# Antibody substitutions against a HicB-like antitoxin

An acidic surface interspersed with nonpolar side chains poses a chemical problem: a binder has to cover the greasy parts without cutting charged groups off from water and leaving them unpaired. Here that surface belonged to a HicB-like antitoxin domain-containing protein from Bacillota, and the binder was an antibody Fv. All structures and binding effects below were computed, not measured.

Target sequence: MKKDCYVYPAIFTYEDDGISVEFPDLPGCLTCADTTEEAIKMAKEALGLHLYGIEEENETLPVASNIRDLSLEKNQIPILIDIEF

Starting Fv: VH: QVQLQESGPGLVKPSQTLSLTCSFSGFSLDDSRVGVGWIRQPSGKGLEWLAHIWSQNYKFYNPSLKSRLTISKDTSKNQVSLKITSVTAADTAVYFCAHLGDSRGSKTYWGQGTLVTVSS VL: DIQMTQSTSSLSASVGDRVTITCRASQSINKLLNWYQQKPGKAVKLLIYKASRLQSGVPSRFSGSGSGTDYTLTISSLQQEDFATYFCQQSLYQRLTFGQGTKLEIK

Here is the predicted structure of the unmutated complex.
């Protein structure tokens, strides 16, 4: 990684059985948790592992979407997730 | 309802390229939350992940096999393909394709598997 | 990569027994773990997802538990049809990894 810090928006979907996390710019970067605090922690771990996997494939990291441009359902909250290597 | 079916050659000679096709229904690979993966199982052995593919053509390969693997998709035909070059007897296995990724529960849906034998 | 270890490769039991199969991850996977059943010559069947959630159509004698790095699959009263091989698989990291399998045999 040539860059030290990466930021991507995540979409947290709140349902009866927990919270699902997806990254609209990172297909396959998925996780879940039972609380928002856990979901933030899991989102950071999932993002780090996913970006590491993209780097191992020698692919270009996608450009992060603007959080204001995301299409959200009523039970969804956008959260910026950052990681440093 | 999610369904997947593998098809392959049955028998392949050493050094040739193995080509597998997964035909599926009940979902689309245009959905960023859904992926299709390939897993194999040599007789009497465990499960080995090979590769998977997601929307926007994001692909991940098992690093130990990456130089021999190519995964691709045809979204209009609801198909995913896997090629394995330079096969040997070690590639003899049952090959499964699977639907991956429902972010809420990590549920997977598997095909029935197809046996591929590498033999002279 | 996240390595999954099933320390017991083979287990003998009788119909009616309570059976526990364990799986350990090389790092915390926050309950993102699946259990599968496979009988010889048969397709892989998902039993448990998210460590403890029962897949539709799976009998209630199957249950899963655990957190962090340590997970278990329990069969409360073993039936004849439960003799099979059981695999765990982490669902946190996209480079999928499986346990080696635990073969459950008739005693």
């Amino acid at each position: 990684m040539k860059k030290d810090c990466y930021v991507y928006p995540a979409i947290f979907t709140y349902e009866d059985d927990g919270i699902s996390v997806e990254f609209p710019d990172l297909p396959g970067c998925l996780t879940c948790a039972d609380t928002t605090e856990e979901a933030i922690k899991m989102a950071k771990e999932a993002l780090g592992l996913h970006l590491y996997g993209i780097e191992e494939e020698n692919e270009t990291l996608p450009v992060a979407s603007n959080i204001r441009d995301l299409s959200l359902e009523k039970n969804q909250i956008p959260i910026l997730i950052d990681i440093e290597f | 309802q999610v369904q997947l079916q593998e098809s392959g050659p049955g028998l392949v000679k050493p050094s040739q390229t193995l080509s597998l096709t997964c035909s599926f229904s009940g979902f689309s690979l245009d959905d960023s939350r859904v992926g299709v993966g390939w897993i194999r199982q040599p007789s009497g052995k465990g499960l080995e992940w090979l590769a998977h593919i997601w929307s926007q053509n994001y692909k991940f390969y098992n690093p130990s096999l990456k130089s021999r693997l190519t995964i691709s998709k045809d979204t209009s035909k609801n198909q995913v393909s896997l090629k394995i070059t330079s096969v040997t007897a070690a590639d003899t296995a049952v090959y499964f394709c699977a639907h991956l990724g429902d972010s809420r529960g990590s549920k997977t849906y598997w095909g029935q598997g197809t046996l591929v034998t590498v033999s002279s | 990569d996240i390595q999954m270890t099933q320390s017991t490769s083979s287990l003998s039991a009788s119909v009616g027994d309570r059976v526990t199969i364990t799986c350990r991850a090389s790092q915390s996977i926050n309950k993102l773990l699946n259990w599968y059943q496979q009988k010889p010559g048969k397709a892989v069947k998902l039993l448990i997802y998210k460590a403890s959630r029962l897949q539709s159509g799976v009998p209630s004698r199957f249950s899963g538990s655990g957190s962090g790095t340590d997970y278990t699959l329990t069969i409360s009263s073993l039936q004849q049809e439960d003799f099979a091989t059981y695999f765990c698989q982490q669902s946190l990291y996209q480079r999928l990894t499986f346990g080696q399998g635990t073969k459950l045999e008739i005693k």

HC and LC mark the binder's heavy and light chains, each numbered sequentially rather than by an antibody scheme. Every trial was built on and compared with the current lead, initially the starting Fv.

## Trial 1: HC W54Q

HC W54, in CDR-H2, lay against target P27, G28 and L30. With glutamine in its place, predicted binding went down sharply. The variant could not be placed reliably on the target. A flexible amide was probably a poor replacement for the broad indole face covering this loop, and tryptophan stayed.

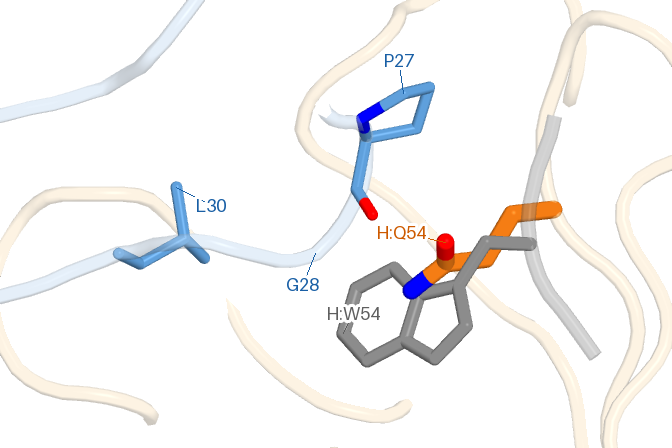
HC W54Q, with the old side chain in gray, the new one in orange, and target P27, G28 and L30 in blue. Only one of the repeated predictions is pictured each time, with dashes for its possible hydrogen bonds; the text goes by what most predictions agree on, which may be fewer bonds.

## Trial 2: LC L32K and R95H

LC L32 in CDR-L1 grazed target T31 and C32, while LC R95 in CDR-L3 just reached target E56 and E57. The double variant's modelled affinity seemed far lower than the current lead's. No dependable pose emerged. Burying a lysine or losing a positive charge near the glutamates could each have been responsible, and both substitutions were dropped.

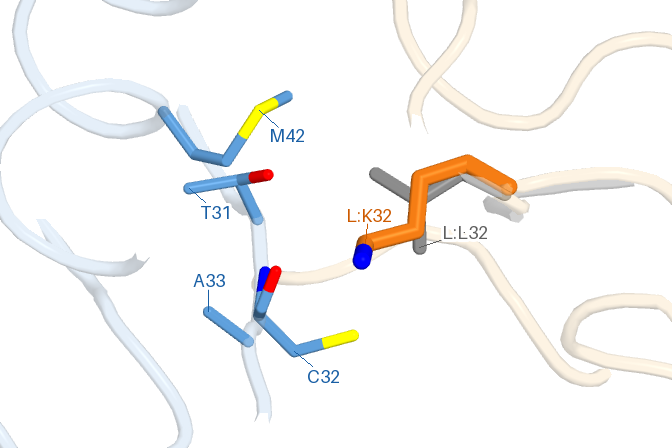
LC L32K beside target T31, C32, A33 and M42.

## Trial 3: LC N30G and L92F

LC N30 in CDR-L1 rested on target M42, and LC L92 in CDR-L3 on target L49. The variant showed much better predicted binding and became the current lead.

LC G30 formed a backbone-to-backbone hydrogen bond with target C32, while LC F92 spread across target T31, M42, E45, A46 and L49. HC R104 also switched its salt bridge from target E15 to E22. Glycine may have let its loop approach the strand, and the ring may have filled the space between strand and helix, but this trial could not separate their contributions.

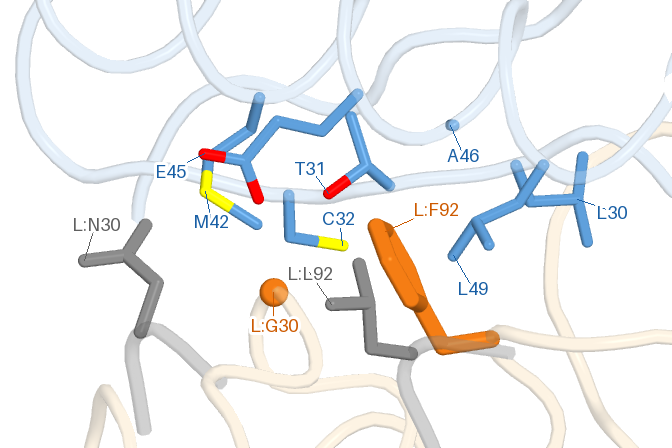
LC L92F and N30G among target T31, C32, M42, E45, A46 and L49.

## Trial 4: LC Q94S

LC Q94, in CDR-L3, leaned on target H50 and hydrogen-bonded to both its side chain and backbone. With serine, computed binding went down. The shorter residue only brushed target H50, presumably lacking the reach for those bonds, so glutamine was retained.

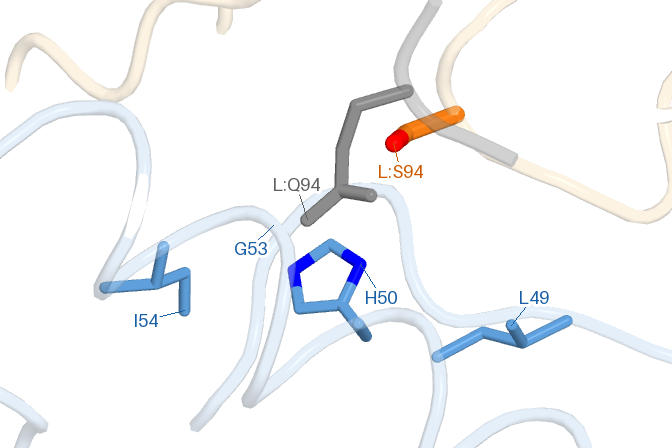
LC Q94S near target L49, H50, G53 and I54.

## Trial 5: HC D31T

HC D31, in CDR-H1, had no consistent contact with the target. The threonine variant's predicted affinity was higher than the current lead's, and the substitution was carried forward. Threonine made no lasting contact either, although HC R33 gained a hydrogen bond to the backbone of target P24. Removing a negative charge near an acidic target, or adjusting the loop, may have helped indirectly.

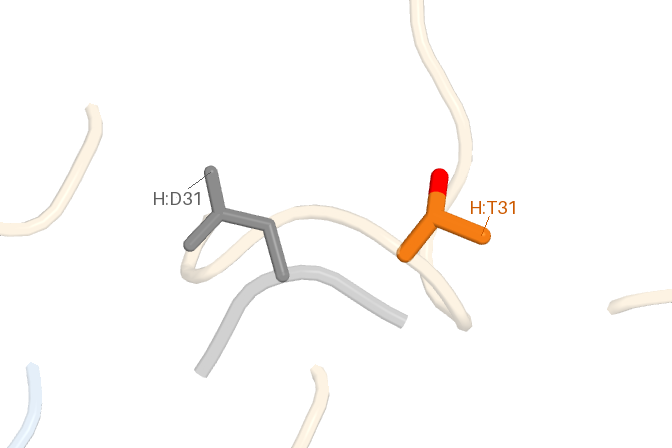
HC D31T, with no target residue close enough to draw.

## Trial 6: LC Q94S

In the updated lead, LC Q94 lay against target H50 and hydrogen-bonded to it and to the backbone of target P27. The serine variant showed poorer predicted binding and was set aside. Serine merely skimmed target H50 and G53, again suggesting that this position benefited from a longer polar side chain.

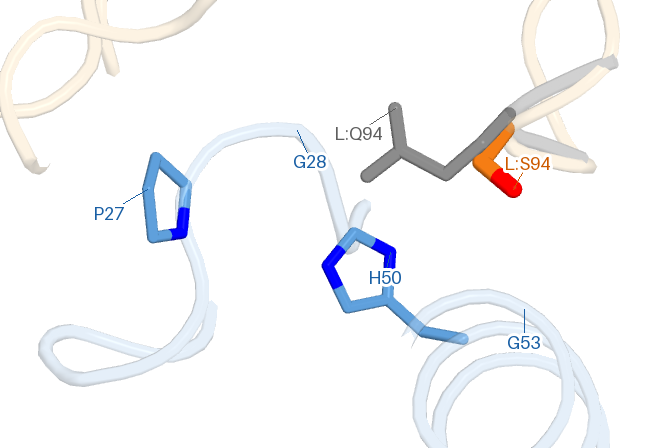
LC Q94S with target P27, G28, H50 and G53.

## Trial 7: LC F92L

This substitution restored leucine where LC F92 covered target T31, M42, E45, A46 and L49. Predicted binding fell steeply. Leucine held only target A46 and L49, and LC K50 lost its packing against target C32. Because LC G30 was still present, the comparison isolated the value of phenylalanine, which likely filled the site more completely and was kept.

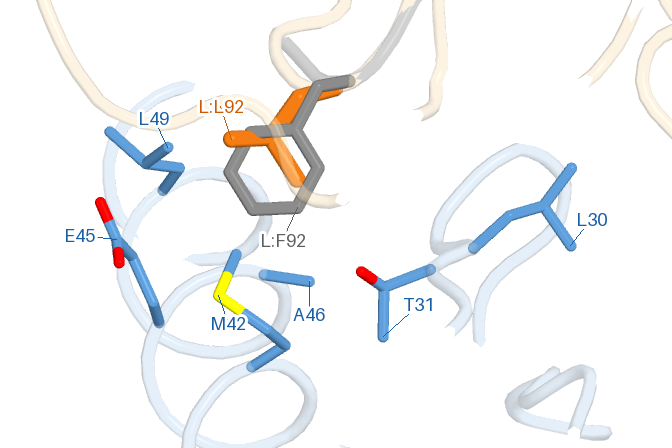
LC F92L facing target T31, M42, E45, A46 and L49.

## Trial 8: HC F60E

HC F60, in CDR-H2, sat on the target helix at G53, I54 and E57. The glutamate variant's computed affinity appeared far lower than the current lead's, so it was rejected. Glutamate found no stable partner, and neighbouring HC Y58 and Y61 lost hydrogen bonds to the target, although LC R95 gained a salt bridge to target E57. The substitution probably traded nonpolar packing for charge repulsion.

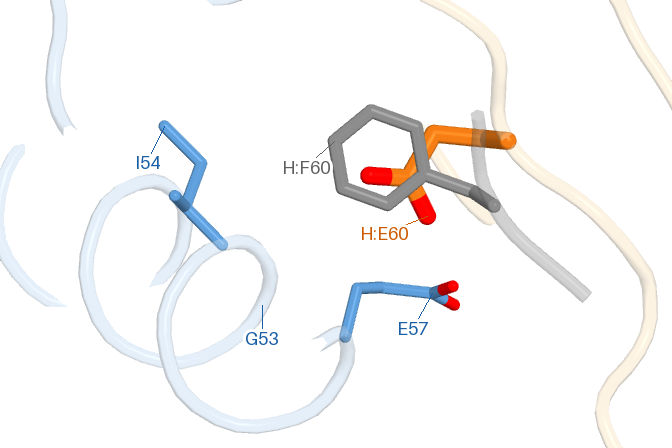
HC F60E alongside target G53, I54 and E57.

## Trial 9: HC D102S and LC F92R

HC D102 in CDR-H3 lightly touched target L30, and LC F92 occupied its site between target T31 and the helix. The variant showed much poorer predicted binding and was discarded. Its pose was too uncertain to assign contacts. Placing arginine in a largely nonpolar site was a plausible cause, though HC D102S could also have contributed.

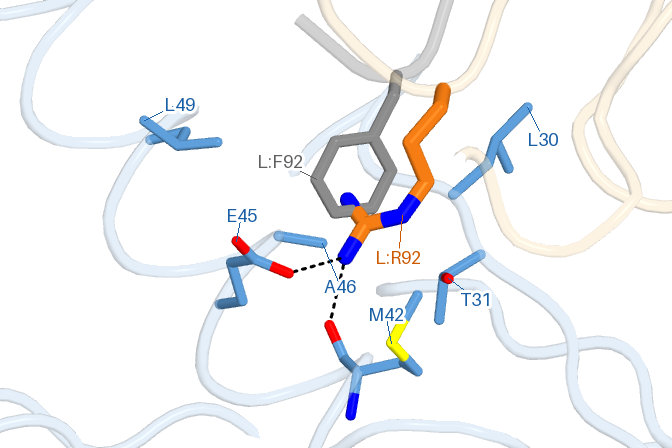
LC F92R among target L30, T31, M42, E45, A46 and L49.

## Trial 10: LC S28G

LC S28, in CDR-L1, made glancing contact with target M42. With glycine, predicted binding stayed about level. The contact remained marginal, suggesting that the serine side chain contributed little, and the current lead stood.

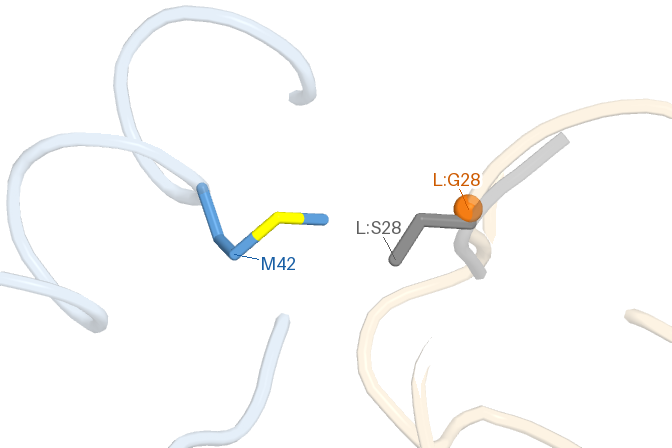
LC S28G next to target M42.

## Trial 11: LC R53K

LC R53, in CDR-L2, formed salt bridges with target E15 and D17. The lysine variant's modelled affinity seemed about the same as the current lead's. Lysine preserved the positive charge and the bridge to target D17, which apparently sufficed. Arginine remained in the lead.

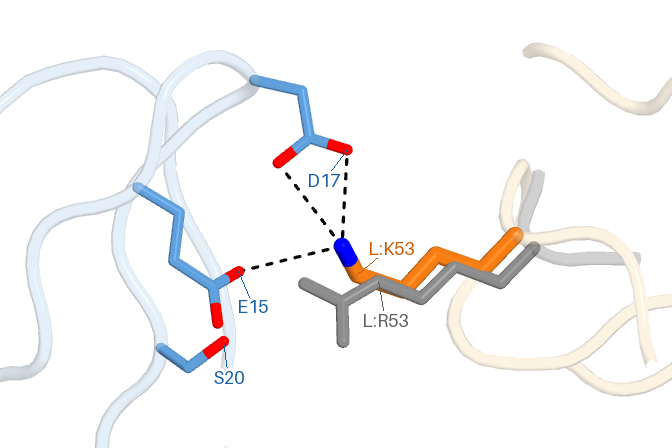
LC R53K near target E15, D17 and S20.

## Trial 12: HC K107F

HC K107, in CDR-H3, made no sustained contact with the target. The phenylalanine variant showed much better predicted binding and became the current lead.

The ring did not engage the target either. However, HC D102 now lay against target P27 and hydrogen-bonded to the backbone of target G28, and LC R53 gained a hydrogen bond to target S20. Phenylalanine may have settled CDR-H3 into a more suitable shape, though the contacts did not establish how.

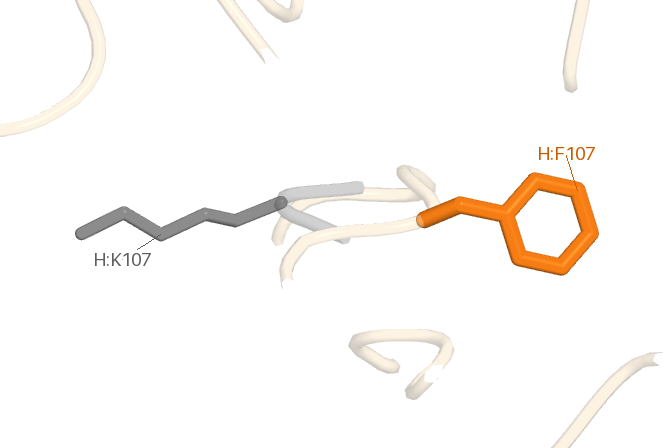
HC K107F, with no target residue within drawing distance.

## Trial 13: HC R33V and LC F92N

HC R33 in CDR-H1 rested on target P24 and hydrogen-bonded to its backbone, while LC F92 spanned target T31 and the helix. With both replaced, computed binding went down sharply, and neither substitution was kept.

The pose shifted: HC V33 met target P27, LC N92 made only a hydrogen bond to target T31, and HC F60 left target G53 and I54 for H50. Loss of the aromatic ring was the likelier cause given trial 7, but it was not isolated here.

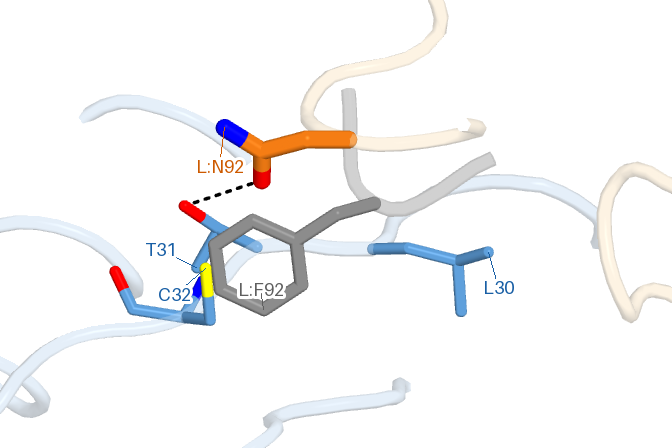
LC F92N beside target L30, T31 and C32.

## Trial 14: HC S103M

HC S103, in CDR-H3, hydrogen-bonded to target E22. The methionine variant's predicted affinity roughly matched the current lead's. Methionine lay along target E22, which also gained a salt bridge from HC R33. These contacts perhaps offset the lost hydrogen bond, and serine was retained.

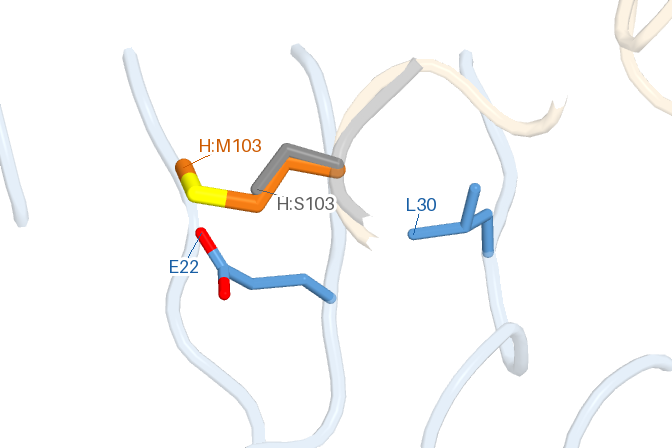
HC S103M with target E22 and L30.

## Trial 15: LC F92L

Leucine was tried with HC F107 now present, replacing the ring that contacted target T31, M42, E45, A46 and L49. The variant showed far poorer modelled binding and was dropped. Leucine only grazed target L30, T31 and M42, and HC F60 lost its hold on target I54 and E57. Underfilling this site apparently disturbed packing across the interface.

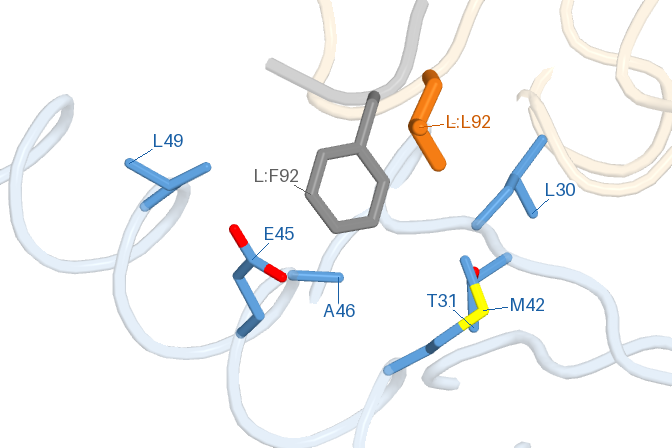
LC F92L near target L30, T31, M42, E45, A46 and L49.

## Trial 16: HC W54F and LC K50Y

HC W54 covered target P27 and G28, while LC K50 in CDR-L2 hydrogen-bonded to target S20 and lay against C32. Predicted binding dropped steeply with this pair, leaving the current lead in place. No trustworthy pose was obtained. Either the smaller HC ring or the bulkier, uncharged LC residue might have spoiled the fit.

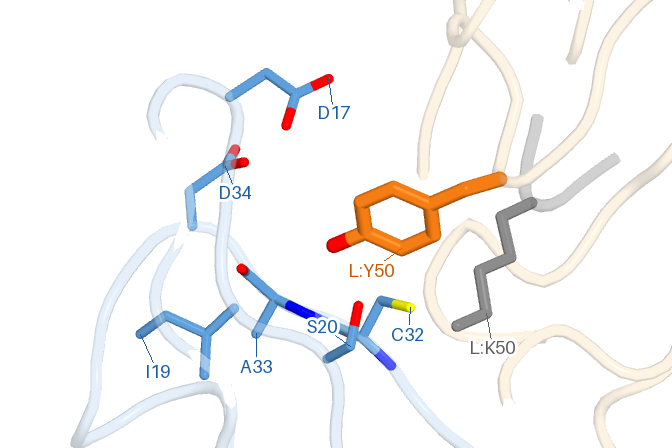
LC K50Y among target D17, S20, C32 and D34.

## Trial 17: HC G105Y

HC G105, in CDR-H3, only just reached target L30. The tyrosine variant's computed affinity seemed lower than the current lead's, so glycine stayed. Tyrosine pressed against target G28, but hydrogen bonds were lost from HC S103, LC K50 and LC Q94 to target E22, S20 and G28, respectively. The added bulk probably displaced these polar contacts.

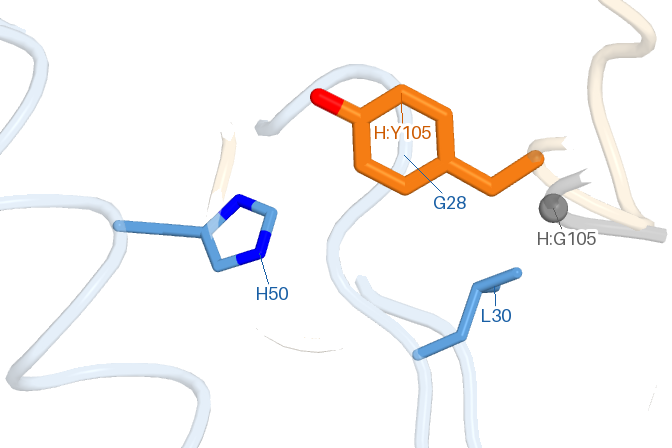
HC G105Y beside target G28, L30 and H50.

## Trial 18: HC R33A

HC R33 lay on target P24 and hydrogen-bonded to its backbone. The alanine variant showed essentially unchanged predicted binding and was not adopted. Alanine made no persistent contact, so the arginine's interactions appeared dispensable. This also pointed toward LC F92N as the main liability in trial 13.

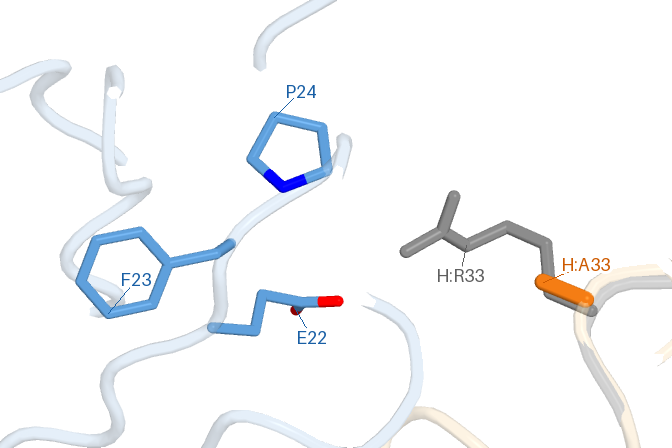
HC R33A near target E22, F23 and P24.

## The resulting design and the target's preferences

The best design was that of trial 12, which carried HC D31T, HC K107F, LC N30G and LC L92F. Its predicted binding was far better than the starting Fv's, and its interface was modelled with confidence.

Final Fv: VH: QVQLQESGPGLVKPSQTLSLTCSFSGFSLDTSRVGVGWIRQPSGKGLEWLAHIWSQNYKFYNPSLKSRLTISKDTSKNQVSLKITSVTAADTAVYFCAHLGDSRGSFTYWGQGTLVTVSS VL: DIQMTQSTSSLSASVGDRVTITCRASQSIGKLLNWYQQKPGKAVKLLIYKASRLQSGVPSRFSGSGSGTDYTLTISSLQQEDFATYFCQQSFYQRLTFGQGTKLEIK

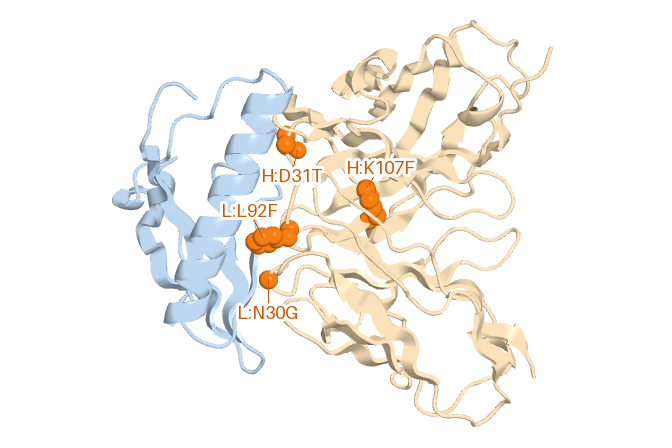
The whole final complex, with the target in pale blue, the binder in pale orange, and side chains that differ from the start as orange spheres.

The predictions favored aromatic side chains at three sites: LC F92 between target T31 and the M42–L49 helical face, HC W54 over target P27 and G28, and HC F60 against target G53, I54 and E57. They also favored the long polar side chain of LC Q94 near target H50. LC G30 supplied a backbone bond to target C32, although its effect was never tested alone. Outside direct contact, threonine at HC 31 and phenylalanine at HC 107 were preferred to the original charged residues.

Glycine at LC 28, lysine at LC 53, methionine at HC 103 and alanine at HC 33 were each tolerated without predicted gain. The predictions argued against smaller or polar replacements at the aromatic sites, an acid at HC 60, a shortened side chain at LC 94, and bulk at HC 105.